Side-chain replacements in a minibinder against a Flavobacterium DUF2141 protein

The starting design was a 91-residue minibinder with two helices joined by a loop, set against strands and loops of a DUF2141 domain-containing protein from Flavobacterium. All structures and binding outcomes described here were predicted computationally, and none was measured.

Target sequence: MKTTIIAACLLLCGYLNAQTYSLEVNMSGFKNNKGKVKVGLYTSETSFLKVTFLSLDDSIKNNQAKVMFKNLEKGEYAVSIYHDENNNNEMDKNFFGIPKEAYASSNNAKGSFGPPKYTDAKFIVKEDTTLHITID

Starting binder sequence: SLEEELEIIRIVAEFLRRRFRKYTAEYERLQEKLEEAKKKKKKKEEEGDDDPFYWDDEKSAKRQIAMVEAELLQVRIQAAILILLTIELLA

Modelled complex:
């Protein structure tokens, strides 16, 4: 009986966490399954598209991919993704500096004459959240 | 009974073993990610480019490694407690 109580306490101690949430990112619309998708999570305008707070990669199957950011505190975030078709871990660009590879951001944020803006891509995480991002 | 208590210990030990394997594998994956991020950052510094689509993943990789290290420490502490319980039970 004592062993059962202590063993249960050990298991429970492993699950006592500060209040945190998960963010699932479901991605679709890839033109092919080559390479991987790179997913960047950001927490501020100054870091957006420059310094990731967290980042994940996934392979692409059936023109889809999924990642999950775990243990997120309540707060403001933005997501950007790109399809790294040649696995060089960079967004390839044409001669004019315009991205050659497909990319997308949360809230379908698009830039008119440049990259998407953090203020358009940002969202609040205050519960377990699922995003759906269509690339292209 | 003693048999029941030993079975509970075995179940908890297997749970801890699975967590250890999981986080050890994740630690190794994140170390590779960190090295990749360092190479990318060094390359960009040599080029001197202001790239609006450049992602610096070094800090995020280090943050994730620290999180996994904390999980591994927790597993090691839980395993030590389980060993002490087993010794006490068999004494």
């Amino acid at each position: 009986m004592k062993t059962t109580i202590i063993a249960a306490c050990l298991l429970l101690c492993g699950y006592l966490n500060a209040q945190t949430y998960s963010l699932e990112v479901n991605m679709s619309g890839f033109k092919n399954n080559k390479g991987k998708v790179k997913v960047g999570l950001y927490t501020s305008e100054t870091s957006f598209l420059k310094v990731t707070f967290l980042s994940l990669d996934d392979s692409i199957k059936n023109n889809q991919a999924k990642v999950m950011f775990k243990n997120l505190e309540k707060g403001e975030y933005a997501v950007s993704i790109y399809h790294d078709e040649n696995n060089n871990n960079e967004m390839d660009k044409n001669f004019f500096g315009i991205p050659k590879e497909a990319y997308a951001s949360s809230n379908n944020a698009k830039g008119s004459f440049g990259p998407p803006k953090y203020t358009d891509a940002k969202f609040i995480v205050k519960e377990d959240t699922t995003l759906h991002i269509t690339i292209d | 009974s003693l048999e029941e208590e030993l079975e509970i210990i075995r179940i908890v030990a297997e749970f801890l073993r699975r967590r250890f394997r999981k986080y050890t594998a994740e630690y190794e994956r994140l170390q590779e990610k960190l090295e990749e991020a360092k190479k990318k950052k060094k390359k960009k510094e040599e080029e001197g480019d202001d790239d609006p689509f450049y992602w610096d993943d070094e800090k995020s990789a280090k943050r994730q490694i620290a999180m996994v290290e904390a999980e591994l420490l927790q597993v090691r502490i839980q395993a030590a407690i389980l060993i002490l319980l087993t010794i006490e039970l068999l004494a």

In the binder's loop, Phe53 lay among target Met91, Lys93, Pro99, Tyr103 and Pro115, while Trp55 rested on the strands around target Tyr42. The backbone of binder Asp56 paired with that of target Lys50 and Thr52. The second helix began alongside target residues Val51 to Ser55, and the first helix made polar contacts with target Ser55, Asn89 and Glu90. Every replacement below was made in the binder, and each mutant was built on and compared with the best design so far.

1. Phe53Tyr + Asp57Ile ranked worse than the starting design and was dropped. The mutant could not be placed reliably on the target. Isoleucine cannot make the side-chain hydrogen bonds that Asp57 formed with target Thr52 and Ser55, and tyrosine brings a hydroxyl to a largely nonpolar site. Either could have been responsible.

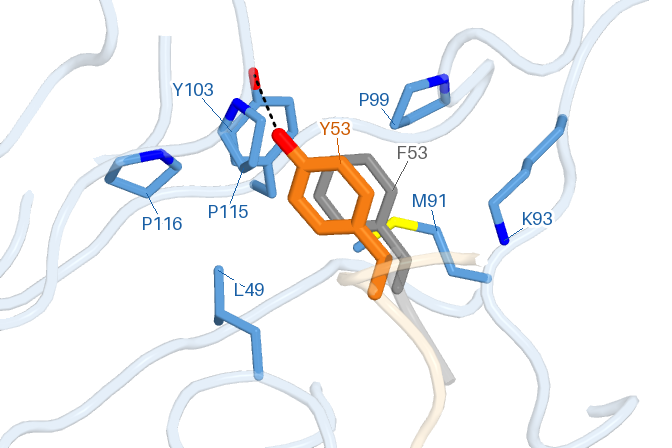
Phe53Tyr, with the old side chain in gray, the new one in orange, and target residues including Met91, Pro99 and Tyr103 in blue. The close-ups each come from a single predicted structure, whose polar contacts are dashed; a bond that most other predictions lack is treated as absent in the text.

2. Ser60Val + Arg63Met scored far below the starting design, and its binding position was uncertain. Ser60 had hydrogen-bonded to target Thr52, and Arg63 to the backbone of target Phe53. Both polar groups were removed, and the branched valine may also have crowded the place where helix met strand.

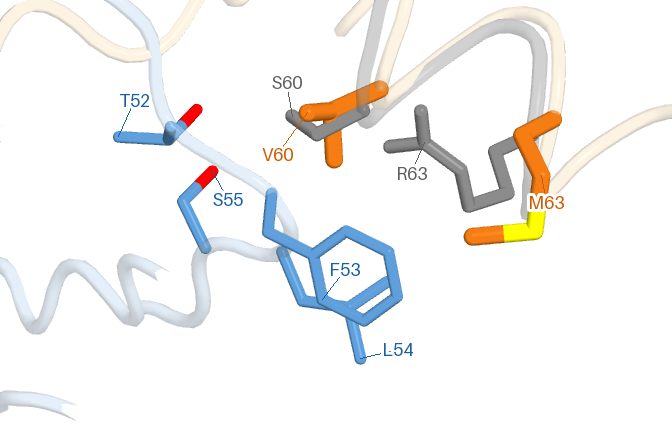
Ser60Val + Arg63Met, overlaid on the earlier design's pose beside target Thr52, Phe53, Leu54 and Ser55.

3. With Lys40Leu + Phe53Trp, predicted affinity increased, and both replacements were carried forward. Position 40 exchanged a hydrogen bond to the backbone of target Asn89 for packing against target Glu90. Trp53 kept the phenylalanine's partners and also reached target Gly114, suggesting that the larger ring filled the site more fully. New salt bridges joined binder Lys44 to target Glu90 and binder Asp57 to target Lys38. The gain could not be assigned to either replacement alone.

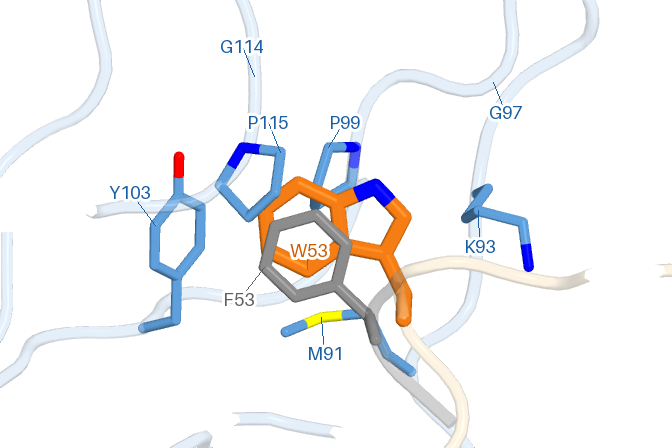
Phe53Trp among target Met91, Lys93, Pro99, Tyr103, Gly114 and Pro115.

4. Asp51Phe was expected to be a weaker binder than the best design so far and was not kept. A salt bridge with target Lys93 gave way to ring packing against target Lys93, Gly97 and Pro99. Nearby, binder Trp53 traded target Lys93 for Leu49 and Pro116, and binder Asp56 lost a backbone hydrogen bond to target Thr52. The added packing apparently did not repay the lost charge pair and the disturbance to the loop.

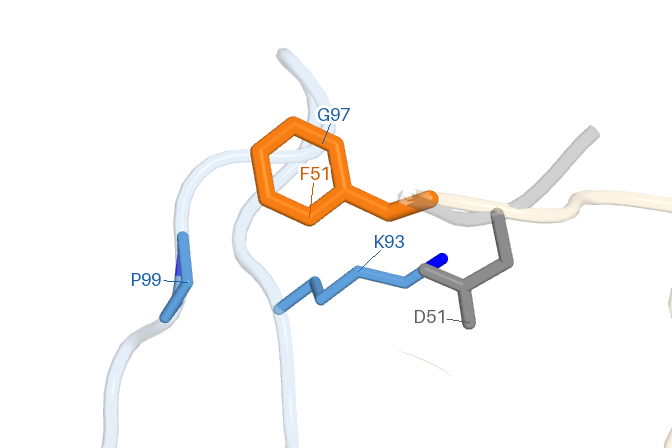
Asp51Phe beside target Lys93, Gly97 and Pro99.

5. Trp55Gln + Ser60Ala ranked better and became the best design so far. Gln55 preserved the hydrogen bond to target Tyr42 and the contact with Leu49, but gave up the tryptophan's broad packing, including that against target Lys38, Ser80 and Tyr82. Ala60 still lay against target Thr52 and Leu54, without the serine's hydrogen bond. These changes were mostly losses, so they did not explain the improvement or reveal which replacement produced it.

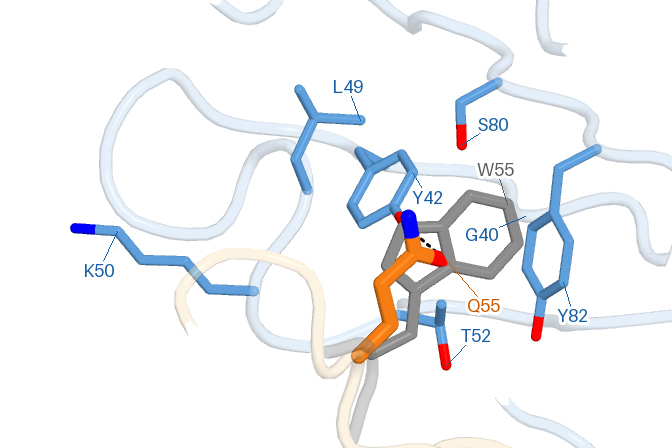
Trp55Gln with target residues including Tyr42, Leu49, Ser80 and Tyr82.

6. Predicted affinity decreased sharply with Trp53Phe + Asp57Gln, for which no dependable complex emerged. Asp57 had formed a salt bridge with target Lys38 and a hydrogen bond with Thr52, an arrangement that the longer, neutral glutamine would struggle to reproduce. Phenylalanine at binder position 53 had allowed a defined pose in the starting design, so suspicion fell more on position 57, although it was not tested separately.

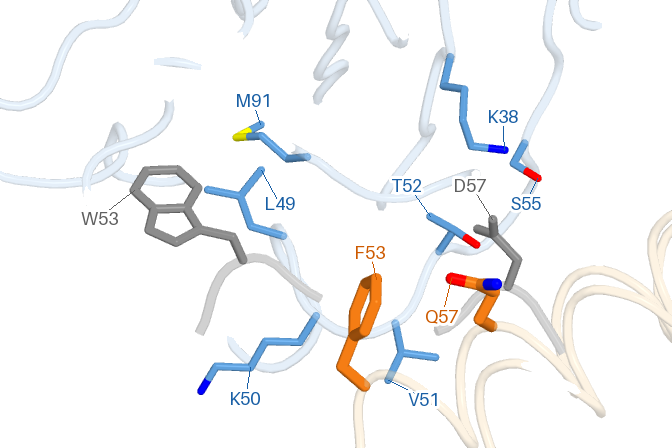
Trp53Phe + Asp57Gln, superposed on the earlier design's pose near target Lys38, Thr52, Ser55 and Met91.

7. Tyr54Gln was far inferior by the score and had no settled position on the target. Tyr54 had only grazed target Leu49 and Lys50, too little to account for so large an effect. Its ring may instead have helped to hold the binder's loop in shape.

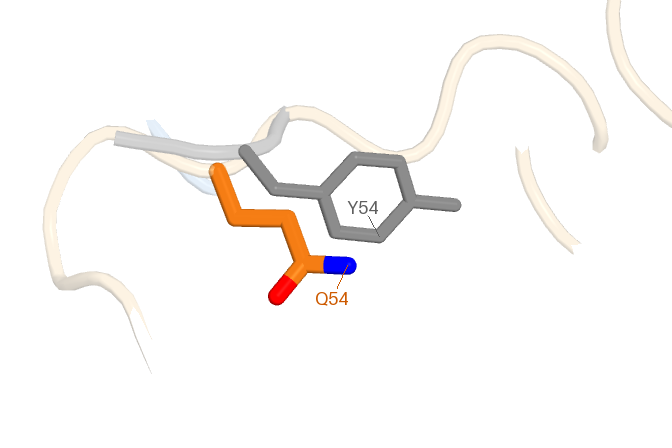
Tyr54Gln, with no target residue near enough to be drawn.

8. Leu73Ala ranked about level with the best design so far and was not adopted. Neither side chain at this second-helix position touched the target consistently, which probably explains why the shortening was tolerated.

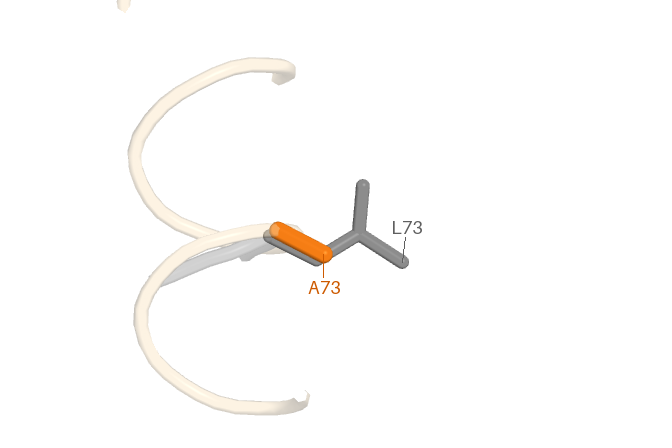
Leu73Ala, with no target residue in drawing range.

9. Ala61Tyr scored far above the best design so far and took its place. Whereas alanine had made no lasting target contact, tyrosine extended from the second helix to hydrogen-bond with target Lys38 and pack against Ser55. Binder Asp57 regained a hydrogen bond to target Ser55, lost in mutant 5, while binder Lys33 left that serine for a salt bridge with target Asp57, close to the like-charged target Lys36. The gain belonged to this single replacement, plausibly because a long ring with a polar tip could reach a strand surface that alanine could not.

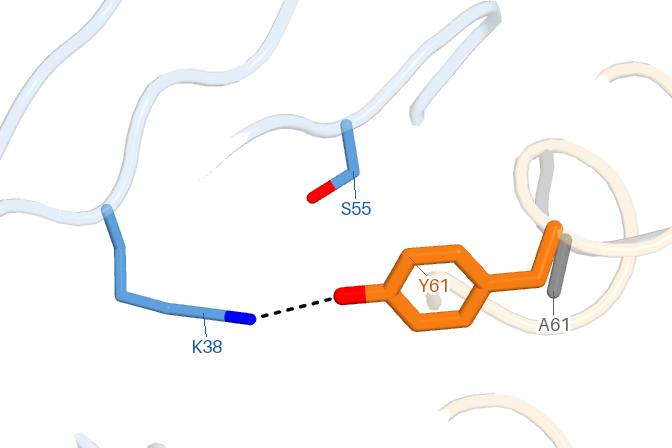
Ala61Tyr next to target Lys38 and Ser55.

10. Glu7Ala left predicted affinity essentially unchanged, and glutamate was retained. This first-helix position had no persistent target partner with or without its charge.

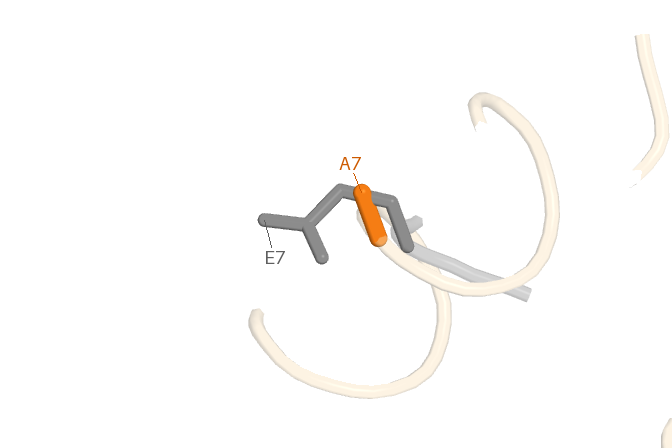
Glu7Ala, with no target residue close enough to show.

11. Glu69Arg scored about the same as the best design so far and was set aside. Neither residue engaged the target steadily. A hydrogen bond appeared between binder Gln78 and the backbone of target Leu11, without evident benefit.

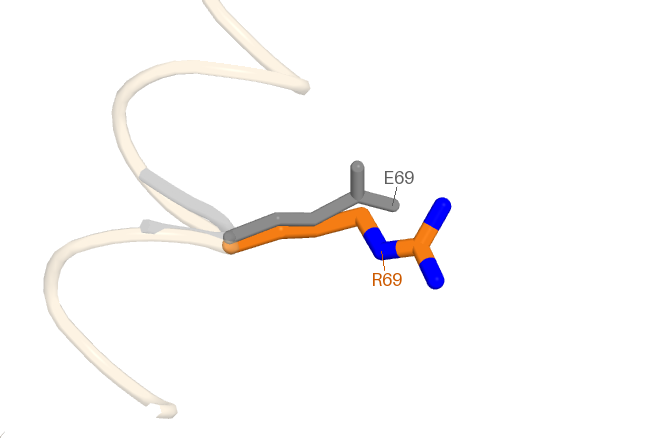
Glu69Arg, with no target residue close enough to appear.

12. Asp56Ala was expected to be a much weaker binder, and its placement was unresolved. Asp56 had packed against target Val51 and used its backbone to hydrogen-bond with target Lys50 and Thr52. Alanine has the same backbone groups, so the aspartate side chain may have stabilized the turn that presented them. Aspartate often caps the start of a helix, and this one directly preceded the second helix.

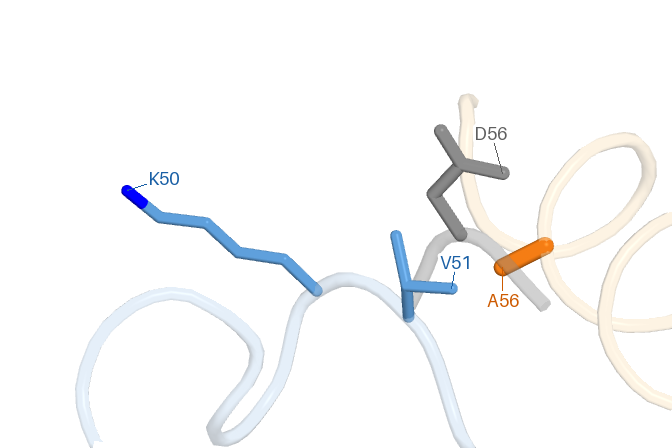
Asp56Ala beside target Lys50 and Val51.

13. Phe15Tyr made no appreciable difference to the ranking and was not carried forward. The hydroxyl was added to a first-helix ring that lacked stable target contacts before and after.

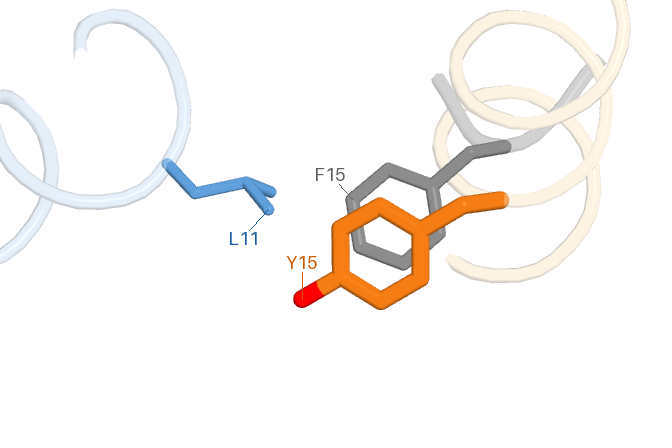
Phe15Tyr with target Leu11.

14. Asp57Ser + Tyr61Arg ranked far worse, with no trustworthy arrangement of the two chains. Both original residues had engaged target Lys38 and Ser55. Removing a negative charge and adding a positive one beside that lysine could have turned attraction into repulsion, though the two effects were not separated.

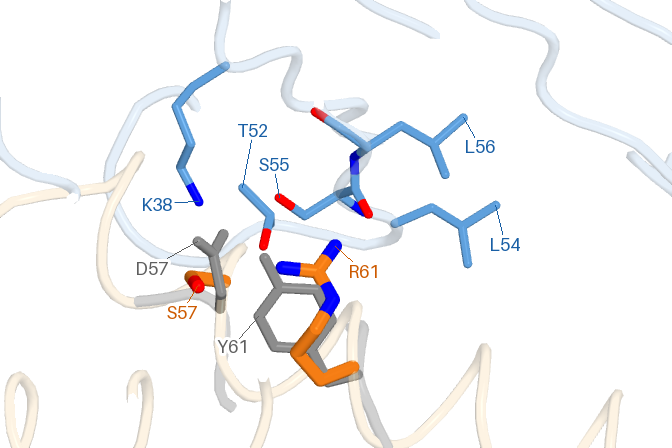
Asp57Ser + Tyr61Arg, overlaid on the earlier design's pose near target Lys38, Thr52 and Ser55.

15. Trp53Phe + Ala60Ser, which restored two starting residues, was inferior by the score. Binder Phe53 still met target Met91, Lys93 and Pro99 but fell short of Tyr103, Gly114 and Pro115. Ser60 gained a hydrogen bond to the backbone of target Ser55, while binder Tyr61 lost its contacts with target Lys38 and Ser55. The smaller ring, the disengaged tyrosine or both may have caused the decline.

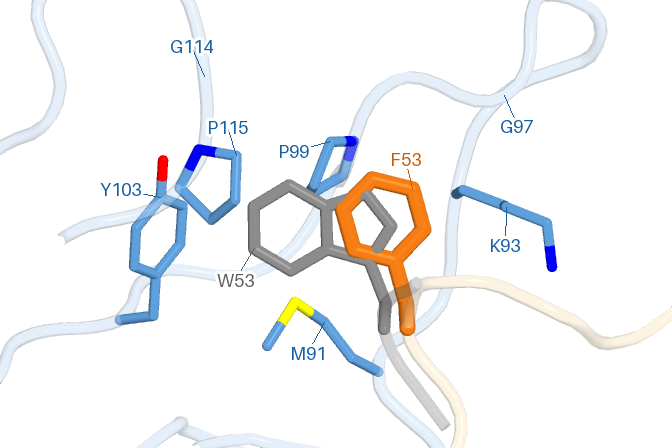
Trp53Phe among target Met91, Lys93, Pro99, Tyr103, Gly114 and Pro115.

16. Val12Pro + Gln64Leu brought a large decrease in predicted affinity, and the binder shifted on the target. Gln64 had packed against target Leu54 and hydrogen-bonded to the backbone of Ser55, whereas Leu64 lay against target Ser47 and Val51. Position 12 had no regular target contact in either form, but proline may have distorted the first helix, so the lost hydrogen bond was only one possible cause.

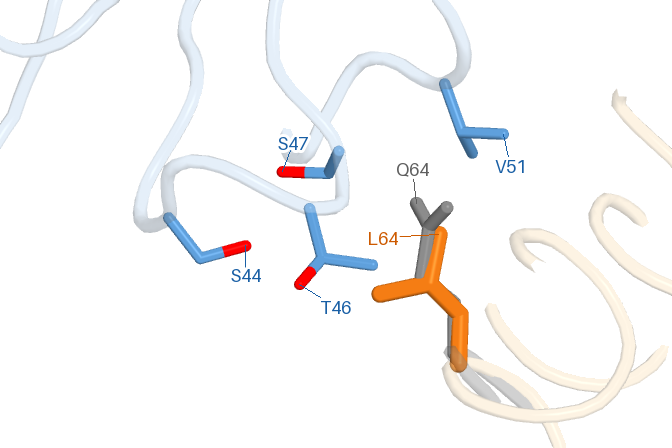
Gln64Leu, with the earlier binder superposed on the new pose near target Ser44, Thr46, Ser47 and Val51.

17. Glu14Arg was on a par with the best design so far and was not retained. As at position 69, the charge was reversed at a site without sustained target contact.

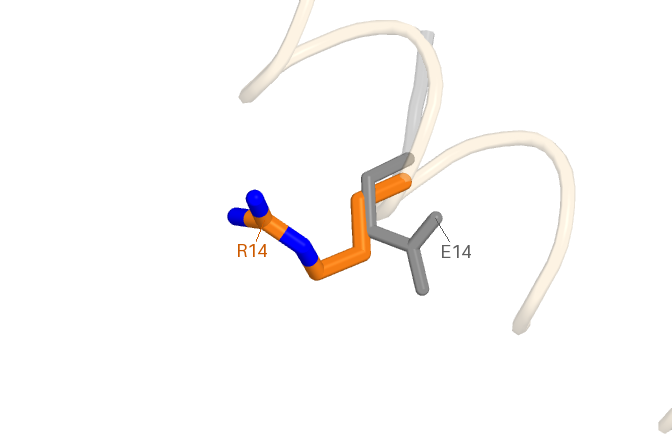
Glu14Arg, with no target residue near enough for inclusion.

18. Lys33His + Asp56Leu scored far below the best design so far and could not be positioned with confidence. Histidine is shorter than lysine and mostly neutral, making it a poor salt-bridge partner for target Asp57. Leucine removed the same loop carboxylate as alanine had in mutant 12, which may have been sufficient, although a contribution from position 33 could not be excluded.

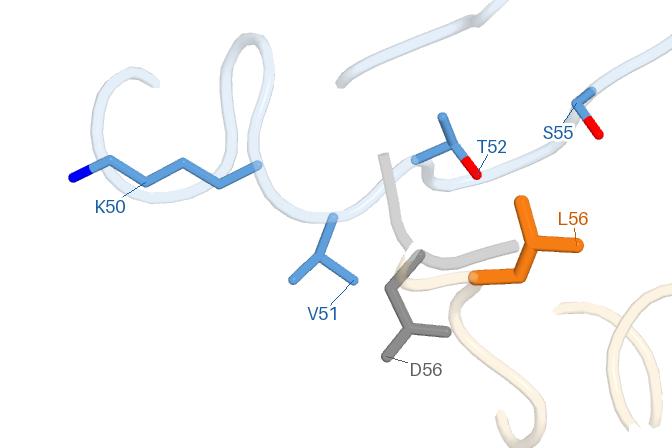
Asp56Leu beside target Lys50, Val51, Thr52 and Ser55.

The best design overall was mutant 9, carrying Lys40Leu + Phe53Trp + Trp55Gln + Ser60Ala + Ala61Tyr. It ranked far better than the starting design, and its interface was predicted with confidence.

Final binder sequence: SLEEELEIIRIVAEFLRRRFRKYTAEYERLQEKLEEAKKLKKKKEEEGDDDPWYQDDEKAYKRQIAMVEAELLQVRIQAAILILLTIELLA

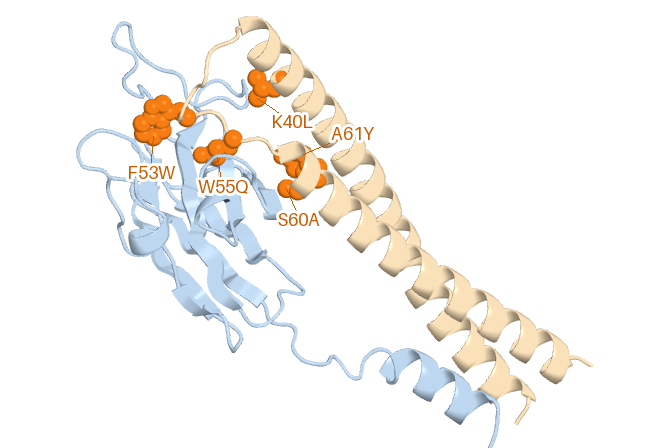
The final complex, with the target in pale blue, the binder in pale orange and the side chains that differ from the start as orange spheres.

Against this target, the predictions favored an interface carried by the binder's loop and the beginning of its second helix. Single replacements gave the clearest support for tyrosine at 61, reaching target Lys38 and Ser55, for aspartate at 56, where the backbones paired, for tyrosine at 54, and for aspartate at 51, opposite target Lys93. Combined replacements suggested, less firmly, tryptophan at 53 against the target's Met91 and Pro99 patch, aspartate at 57 near target Lys38, and a small side chain at 60. Glutamine sufficed at 55, where it kept the hydrogen bond to target Tyr42, and binder Arg63 and Gln64 supplied hydrogen bonds to the target backbone.

The predictions disfavored exchanging the aspartates at 51 and 56 for nonpolar residues, or the ring at 54 for glutamine. They also went against every combination that removed the charge at 57, including one that put arginine near target Lys38, and against those that made 63 or 64 nonpolar, the latter alongside a proline in the first helix. The replacements tried at 7, 14, 15, 69 and 73, none of which held a lasting target contact, offered no predicted advantage.